Mutating a nanobody against a DUF7053 protein from Tulosesus angulatus

The target is a DUF7053 domain-containing protein from the fungus Tulosesus angulatus, and the sequence used may represent just one domain.

Target sequence: MAILTSSRNFTYESHIKAPVQEVIAFLQDAPSLASQSPVFISIHIHPDTSTTEPYWHVITERVPIVGSIETSTRIRVRFLPTAEGVSCTVRASLGVRMQTDYVVEEKSEGESLLKESTTMKASVFLINFTYPIMRDAHKTIIDSIAARAVQSGGLKL

Starting nanobody (VHH): QVQLQESGGGLVQAGGSLRVSCAASGRINKNIILAWFRQAPGKEREFLAAMFSSGLTNYGDSVRGRFTISRDYAKNSVDLQLDGLRPEDTAVYYCAAVDVSSLRSDDDDLVYWGQGTQVTVSS

Here is the predicted structure of the unmutated complex.
């Protein structure tokens, strides 16, 4: 194991008042999912990826300033559709790496349980600053999806 | 190139205190983090504390407020005050200088290590 890196993980879940297939479709639309983040600015498909594989996207985010360390506002994210949701792989500057799995379970007709499992790897120097920001942003994403589901139009794309 | 020399290790009784010091020389710029690690017998090297060029500090979970990092910018040194020492704190204590850009990889080619100083805590 690299002595200059550390890992953190968290899980979060929320009830979503929407059918399973509707939640899954929303999660698998990368702009729709990414825009739920409180730090989101923009998203586009990475120009070097082909249309034949899961695509990497470039997402621009608001990044907190940490002392004299320059933080990147651009990250690369791959959104891999799965049978139950989406698996997101994040590569960001300063060695930040994340793996987020979203899994949707049907609880009853019109009600779903959205689960997140996230692992973050970052430098031992930065992880205490970056992990709480990432964790809170991810919880906000799920809470935003839950709130949107009960609004007019719901999670329909 | 950064050169690092640790000092201040030794034998101390449990509950005691010790100060380890790291003199840094060579090119030190705003992108260099000065840090302390330790390696106990049979364990991996463990992060203890870091001082950024801004004066910002960060501590590893294991120190729980018992260790304090400080920096003398005029001497280009970083010290680690070790208080409330326990036998499990017995280790070789290493100073490191890390270029911020190297935080993007697991490669430690951009990390400069000191030779280490032994701290032994008797029960």
């Amino acid at each position: 194991m690299a002595i200059l890196t550390s890992s953190r993980n968290f899980t979060y879940e929320s009830h979503i008042k929407a059918p399973v297939q509707e939640v899954i479709a929303f999660l698998q639309d990368a702009p729709s999912l990414a825009s739920q983040s409180p730090v989101f600015i923009s998203i586009h498909i990475h120009p070097d990826t082909s249309t034949t594989e899961p695509y990497w996207h470039v997402i621009t985010e608001r990044v907190p300033i940490v002392g004299s360390i320059e933080t990147s506002t651009r990250i690369r994210v791959r959104f891999l559709p799965t049978a139950e949701g989406v698996s997101c792989t994040v590569r960001a500057s300063l060695g930040v790496r994340m793996q987020t799995d979203y899994v949707v379970e049907e609880k009853s007709e019109g009600e779903s349980l959205l689960k997140e499992s996230t692992t973050m790897k970052a430098s031992v120097f930065l992880i205490n600053f970056t992990y709480p920001i990432m964790r809170d942003a991810h919880k906000t994403i799920i809470d935003s999806i839950a709130a949107r589901a009960v609004q007019s139009g719901g999670l329909k794309l | 190139q950064v050169q690092l020399q640790e000092s201040g290790g030794g034998l101390v009784q449990a509950g005691g205190s010790l100060r380890v010091s790291c003199a840094a020389s060579g090119r030190i710029n705003k992108n260099i983090i000065l840090a302390w690690f330790r390696q106990a017998p049979g364990k991996e090297r463990e992060f203890l504390a870091a001082m950024f060029s801004s004066g910002l500090t960060n501590y590893g979970d294991s120190v729980r407020g018992r260790f304090t990092i400080s920096r003398d910018y005029a001497k280009n040194s970083v010290d680690l005050q070790l208080d409330g020492l326990r036998p499990e704190d017995t280790a070789v204590y290493y100073c490191a200088a890390v270029d911020v850009s190297s935080l993007r990889s697991d490669d430690d080619d951009l990390v400069y290590w000191g030779q280490g100083t032994q701290v032994t805590v008797s029960s």

Both chains are numbered sequentially, without an antibody numbering scheme. The site comprises the target's loop residues Val124, Phe125 and Leu126, the helical Asn128 and Phe129, a patch around Leu94 and Gly95, and the N-terminal segment. All structures here are models, and every effect on binding is predicted from them rather than measured.

Mutations always refer to the nanobody. Each design is compared with the baseline, the best sequence up to that point.

1. The mutation p.Tyr59Met replaces a CDR2 residue whose backbone hydrogen-bonds to target Asn128. Predicted affinity is essentially unchanged, and the baseline stands. Met59 only grazes Asn128, while new contacts from binder Leu103 to target Leu94 and binder Asp108 to target Met1 may compensate.

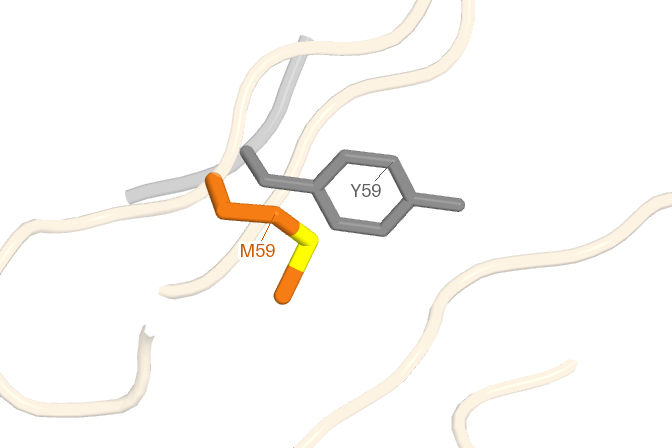
The p.Tyr59Met site, with no target residue near enough to draw; close-ups show the old side chain in gray, the new in orange and target residues in blue. Throughout, dashed lines are the polar contacts of just the one model drawn; some don't hold up in repeat predictions, and the text doesn't count them.

2. In CDR1, p.Ile33Phe enlarges a side chain that rests against target Phe125. This is predicted to impair binding severely. No reliable complex emerges, perhaps because a second ring crowds the space Phe125 occupies.

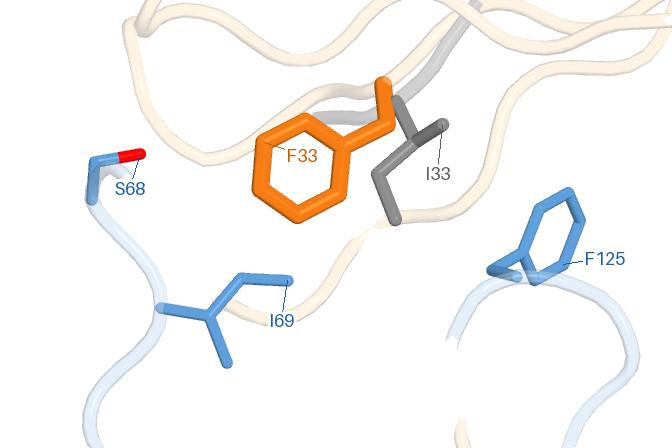
The p.Ile33Phe variant laid onto the baseline pose, with target Ser68, Ile69 and Phe125.

3. Val98 in CDR3 also contacts target Phe125, and p.Val98Asp makes it acidic. Predicted affinity falls steeply, leaving no dependable pose. Burying a carboxylate against an aromatic ring would cost its hydration with little in return.

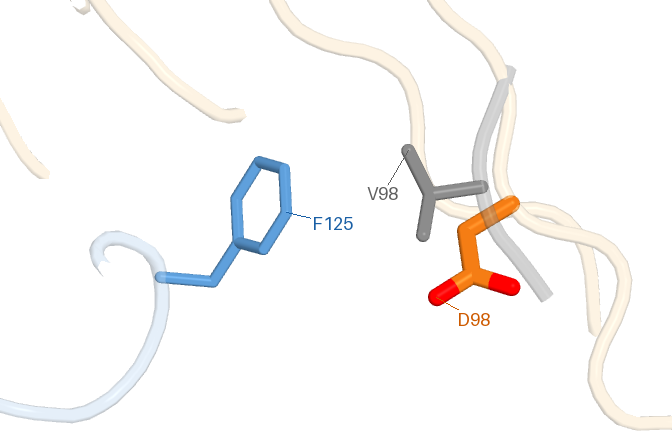
The p.Val98Asp variant superposed on the baseline pose, beside target Phe125.

4. The mutation p.Leu103Arg alters a CDR3 residue that touches target Phe125 and Leu126 and forms a backbone hydrogen bond with Gly95. The design is a far poorer predicted binder. Its placement is uncertain, and the long, charged arginine probably suits this nonpolar surface badly.

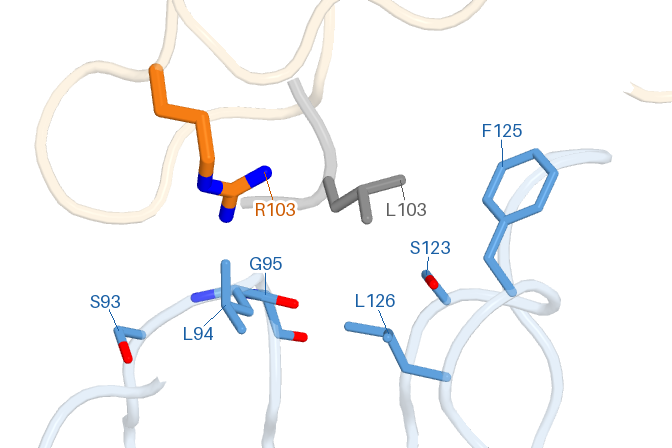
The p.Leu103Arg variant on the baseline pose, among target Ser93, Leu94, Gly95, Ser123, Phe125 and Leu126.

5. In CDR2, p.Asn58Thr changes a residue that hydrogen-bonds to target Asn128 and the backbone of Val124 and Phe125, and lies against Phe129. It is predicted to boost binding and becomes the baseline. Thr58 gives up the bonds to the backbone but keeps the one to Asn128 and packs against both phenylalanines, while binder Leu56 reaches target Val66. A compact side chain offering a hydroxyl and a methyl group plausibly matches this mixed surface.

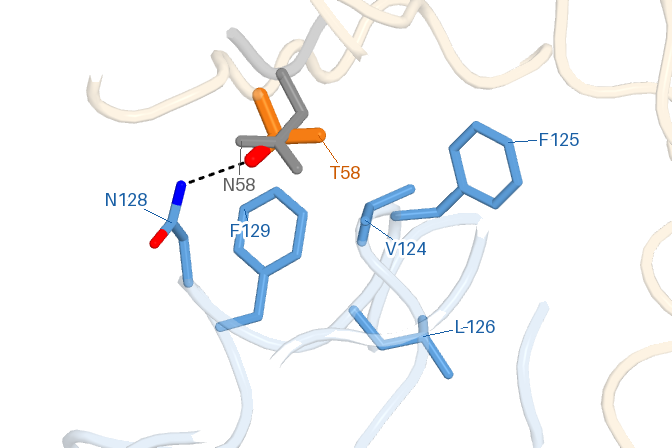
The p.Asn58Thr site with target Val124, Phe125, Leu126, Asn128 and Phe129.

6. Next, p.Thr58Tyr replaces that threonine, which contacts target Phe125, Asn128 and Phe129. The design is predicted to bind much more weakly. It has no convincing pose, suggesting that tyrosine is too bulky here even though it retains a hydroxyl.

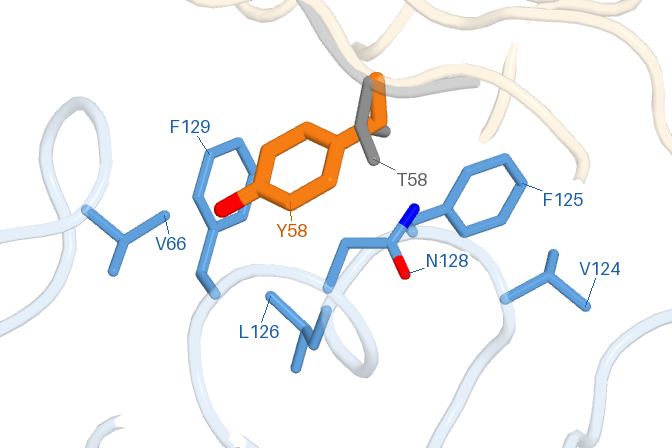
The p.Thr58Tyr variant on the baseline pose, with target Val66, Val124, Phe125, Leu126, Asn128 and Phe129.

7. The CDR2 mutation p.Ser54Gly removes a side chain lying against target Gly67. Predicted affinity falls. Gly54 makes no lasting contact, and target Asn128 exchanges its hydrogen bond with binder Thr58 for one with Asp61. Glycine may loosen the loop.

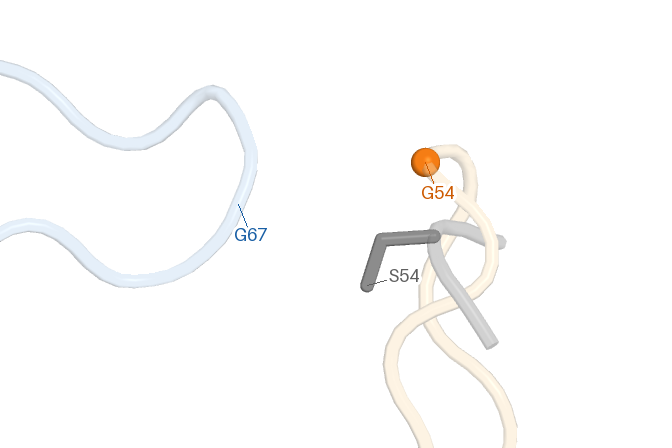
The p.Ser54Gly site beside target Gly67.

8. Ser101 in CDR3 has no persistent target contact, and p.Ser101Leu makes it larger and nonpolar. This is predicted to improve binding, so it joins Thr58 in the baseline. Leu101 merely brushes target Leu94, but its neighbours rearrange. Binder Ser105 gains a backbone hydrogen bond to target Thr5 and packs against Gly95, and binder Leu103 meets target Ser123. The Leu103 bond to Gly95 and the packing of binder Arg104 on Leu94 are lost. The benefit therefore seems indirect, arising from how CDR3 settles.

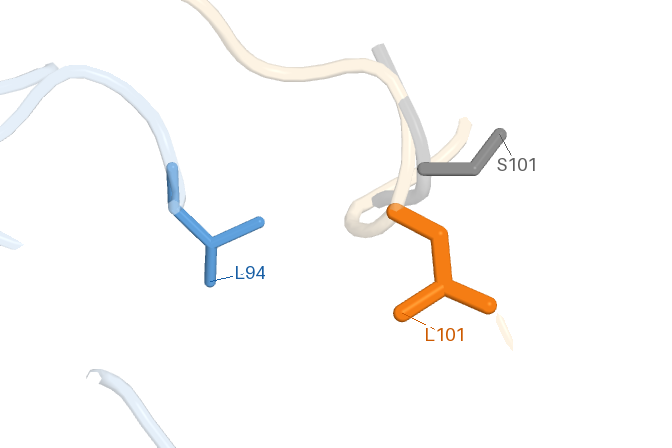
The p.Ser101Leu site near target Leu94.

9. In CDR2, p.Ser53Trp puts a large ring at a position with no regular target contact. It is predicted to diminish binding. Trp53 finds no partner either. Binder Arg104 regains target Leu94, but binder Ser105 loses Thr5, Gly95 and Ala122, which points to an indirect disturbance of CDR3.

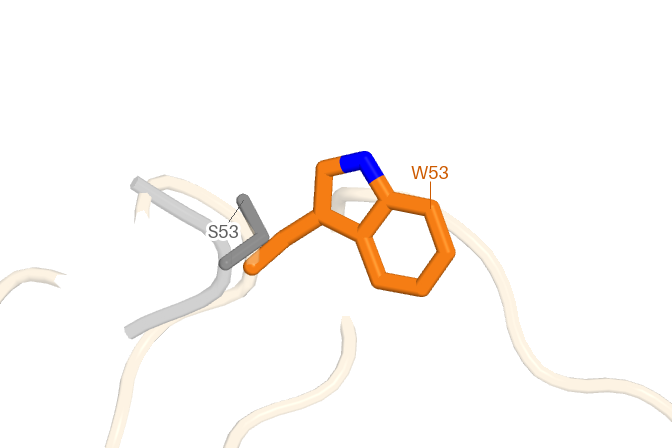
The p.Ser53Trp site, with no target residue close enough to draw.

10. The mutation p.Asp107Pro affects a CDR3 residue that only skims target Ala2. The result is a poorer predicted binder. Pro107 has no stable contact, and Arg104 and Ser105 change as in design 9. Proline's constrained backbone may disfavor the loop shape that positions Ser105.

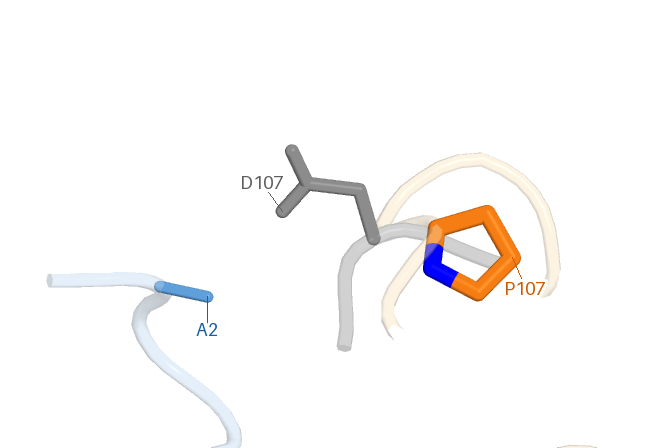
The p.Asp107Pro site near target Ala2.

11. With p.Leu103Ala, the CDR3 side chain covering target Ser123, Phe125 and Leu126 is shortened. Predicted affinity drops sharply. Ala103 no longer holds the target, the nanobody shifts, and binder Ser105 loses Thr5, Gly95 and Ala122. Taken with the arginine result, this suggests that the position needs both bulk and nonpolar character.

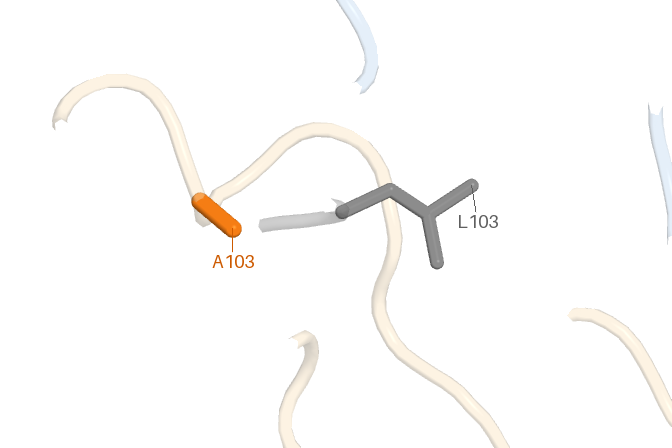
The p.Leu103Ala site, with the old binder laid onto the new pose and no target residue within drawing range.

12. In CDR3, p.Arg104Tyr replaces a residue lightly touching target Leu94, Gly95 and Arg97. The design is predicted to bind more weakly. Tyr104 packs on Leu94, and binder Arg64 hydrogen-bonds to target Asn128. However, binder Leu103 loses Ser123 and Ser105 loses Thr5 and Gly95, apparently outweighing those gains.

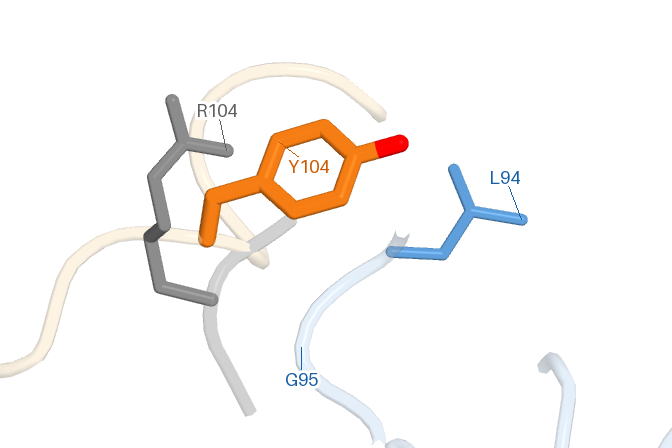
The p.Arg104Tyr site with target Leu94 and Gly95.

13. The CDR2 mutation p.Leu56Val trims a side chain resting on target Phe129. Predicted binding stays about level, and Leu56 is retained. Val56 contacts Phe129 and Val66, binder Phe52 also reaches Val66, and binder Val111 loses target Leu4. Either aliphatic residue seems adequate here.

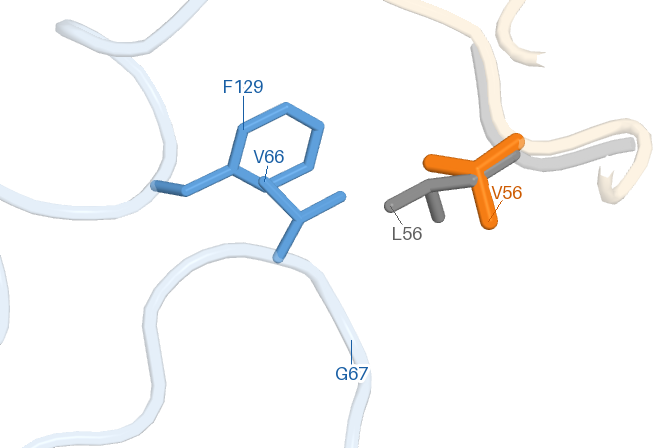
The p.Leu56Val site with target Val66, Gly67 and Phe129.

14. Val111 in CDR3 lies against target Leu4, and p.Val111Asp gives it a negative charge. This is predicted to impair binding greatly, with no trustworthy pose. Since design 13 loses the same contact at no net cost, the likelier problem is placing charge in a nonpolar environment.

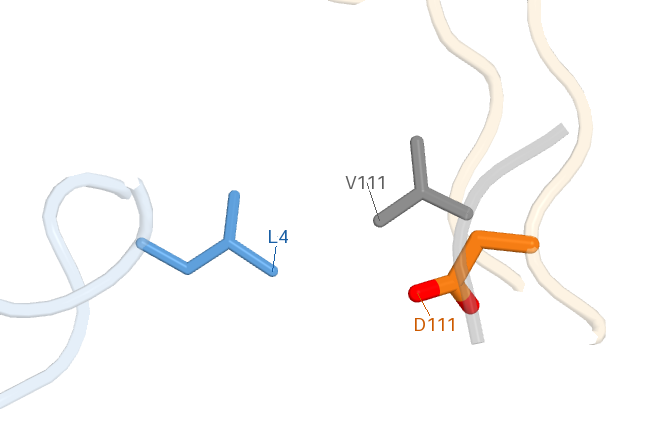
The p.Val111Asp variant overlaid on the baseline pose, beside target Leu4.

15. The mutation p.Thr58Asn restores the original residue in place of the threonine contacting target Phe125, Asn128 and Phe129. Predicted affinity declines. Asn58 bonds to Asn128 and the Phe125 backbone and still touches Phe129, but neither it nor binder Phe52 packs on Phe125. As in design 5, packing against that ring appears more valuable than bonding to its backbone.

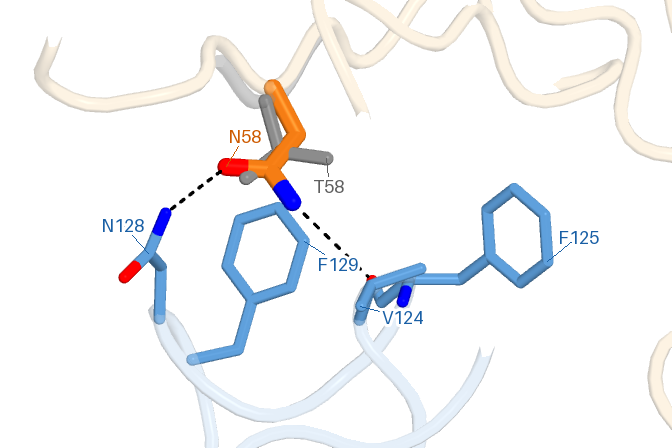
The p.Thr58Asn site with target Val124, Phe125, Asn128 and Phe129.

16. In CDR3, p.Leu101Ile substitutes an isomer for the leucine that brushes target Leu94. The design is a poorer predicted binder. Ile101 makes no sustained contact, and the pose moves. Binder Phe52, Val100 and Leu103 gain target Leu126, Phe125 and Leu94 respectively, while Ala35 and Phe37 lose Phe125 and Leu103 loses Ser123. Hydrophobicity alone seems insufficient, and branching next to the backbone may reshape the loop.

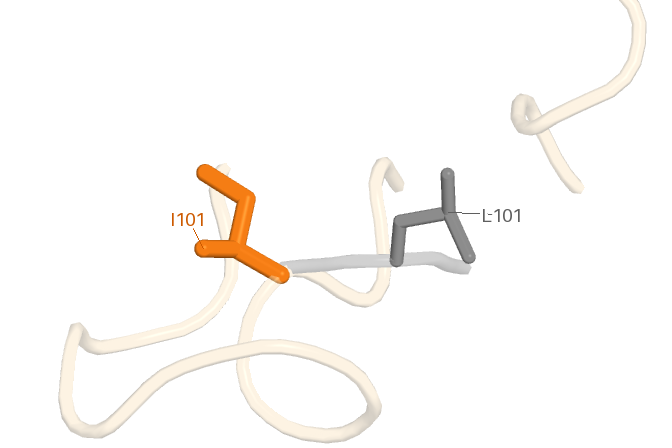
The p.Leu101Ile site, with the old binder superposed on the new pose and no target residue near enough to show.

17. In CDR2, p.Ala50Met lengthens a small side chain that touches target Phe125. It is predicted to diminish binding drastically. The model cannot place the nanobody with confidence, probably because methionine fills space that the ring needs.

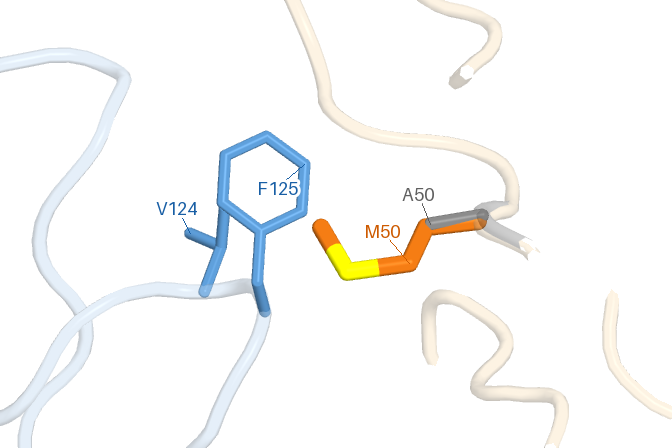
The p.Ala50Met variant on the baseline pose, with target Val124 and Phe125.

The best design overall is design 8, carrying p.Asn58Thr and p.Ser101Leu. It is a far better predicted binder than the starting nanobody, although confidence in its modelled interface is only moderate.

Final sequence: QVQLQESGGGLVQAGGSLRVSCAASGRINKNIILAWFRQAPGKEREFLAAMFSSGLTTYGDSVRGRFTISRDYAKNSVDLQLDGLRPEDTAVYYCAAVDVLSLRSDDDDLVYWGQGTQVTVSS

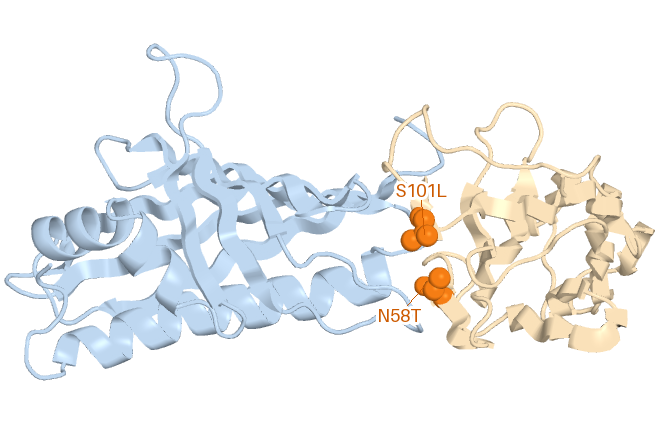
The whole final complex, with the target in pale blue, the binder in pale orange and side chains that differ from the start as orange spheres.

Above all, the predictions favor a fitted, nonpolar pocket for target Phe125. Binder Ile33, Ala35, Phe37, Phe47, Ala50, Phe52, Thr58, Val98 and Leu103 line it. The variants support keeping position 50 small, 33 and 98 aliphatic, and 103 large and nonpolar. Threonine is preferred at 58, where it serves both target Asn128 and the neighbouring rings. Leucine or valine at 56 suits target Phe129, and valine at 111 suits target Leu4. The modelled salt bridge from binder Asp61 to target Arg8 and the framework contacts with target Ile3 remain untested by mutation.

The predictions also favor a CDR3 shape, seen with Leu101, Arg104 and Asp107, that sets binder Ser105 against target Thr5, Gly95 and Ala122. They disfavor extra bulk at 33, 50, 53 and 58, charge at 98, 103 and 111, and substitutions that may unsettle the loops, such as Gly54, Ile101, Tyr104 and Pro107.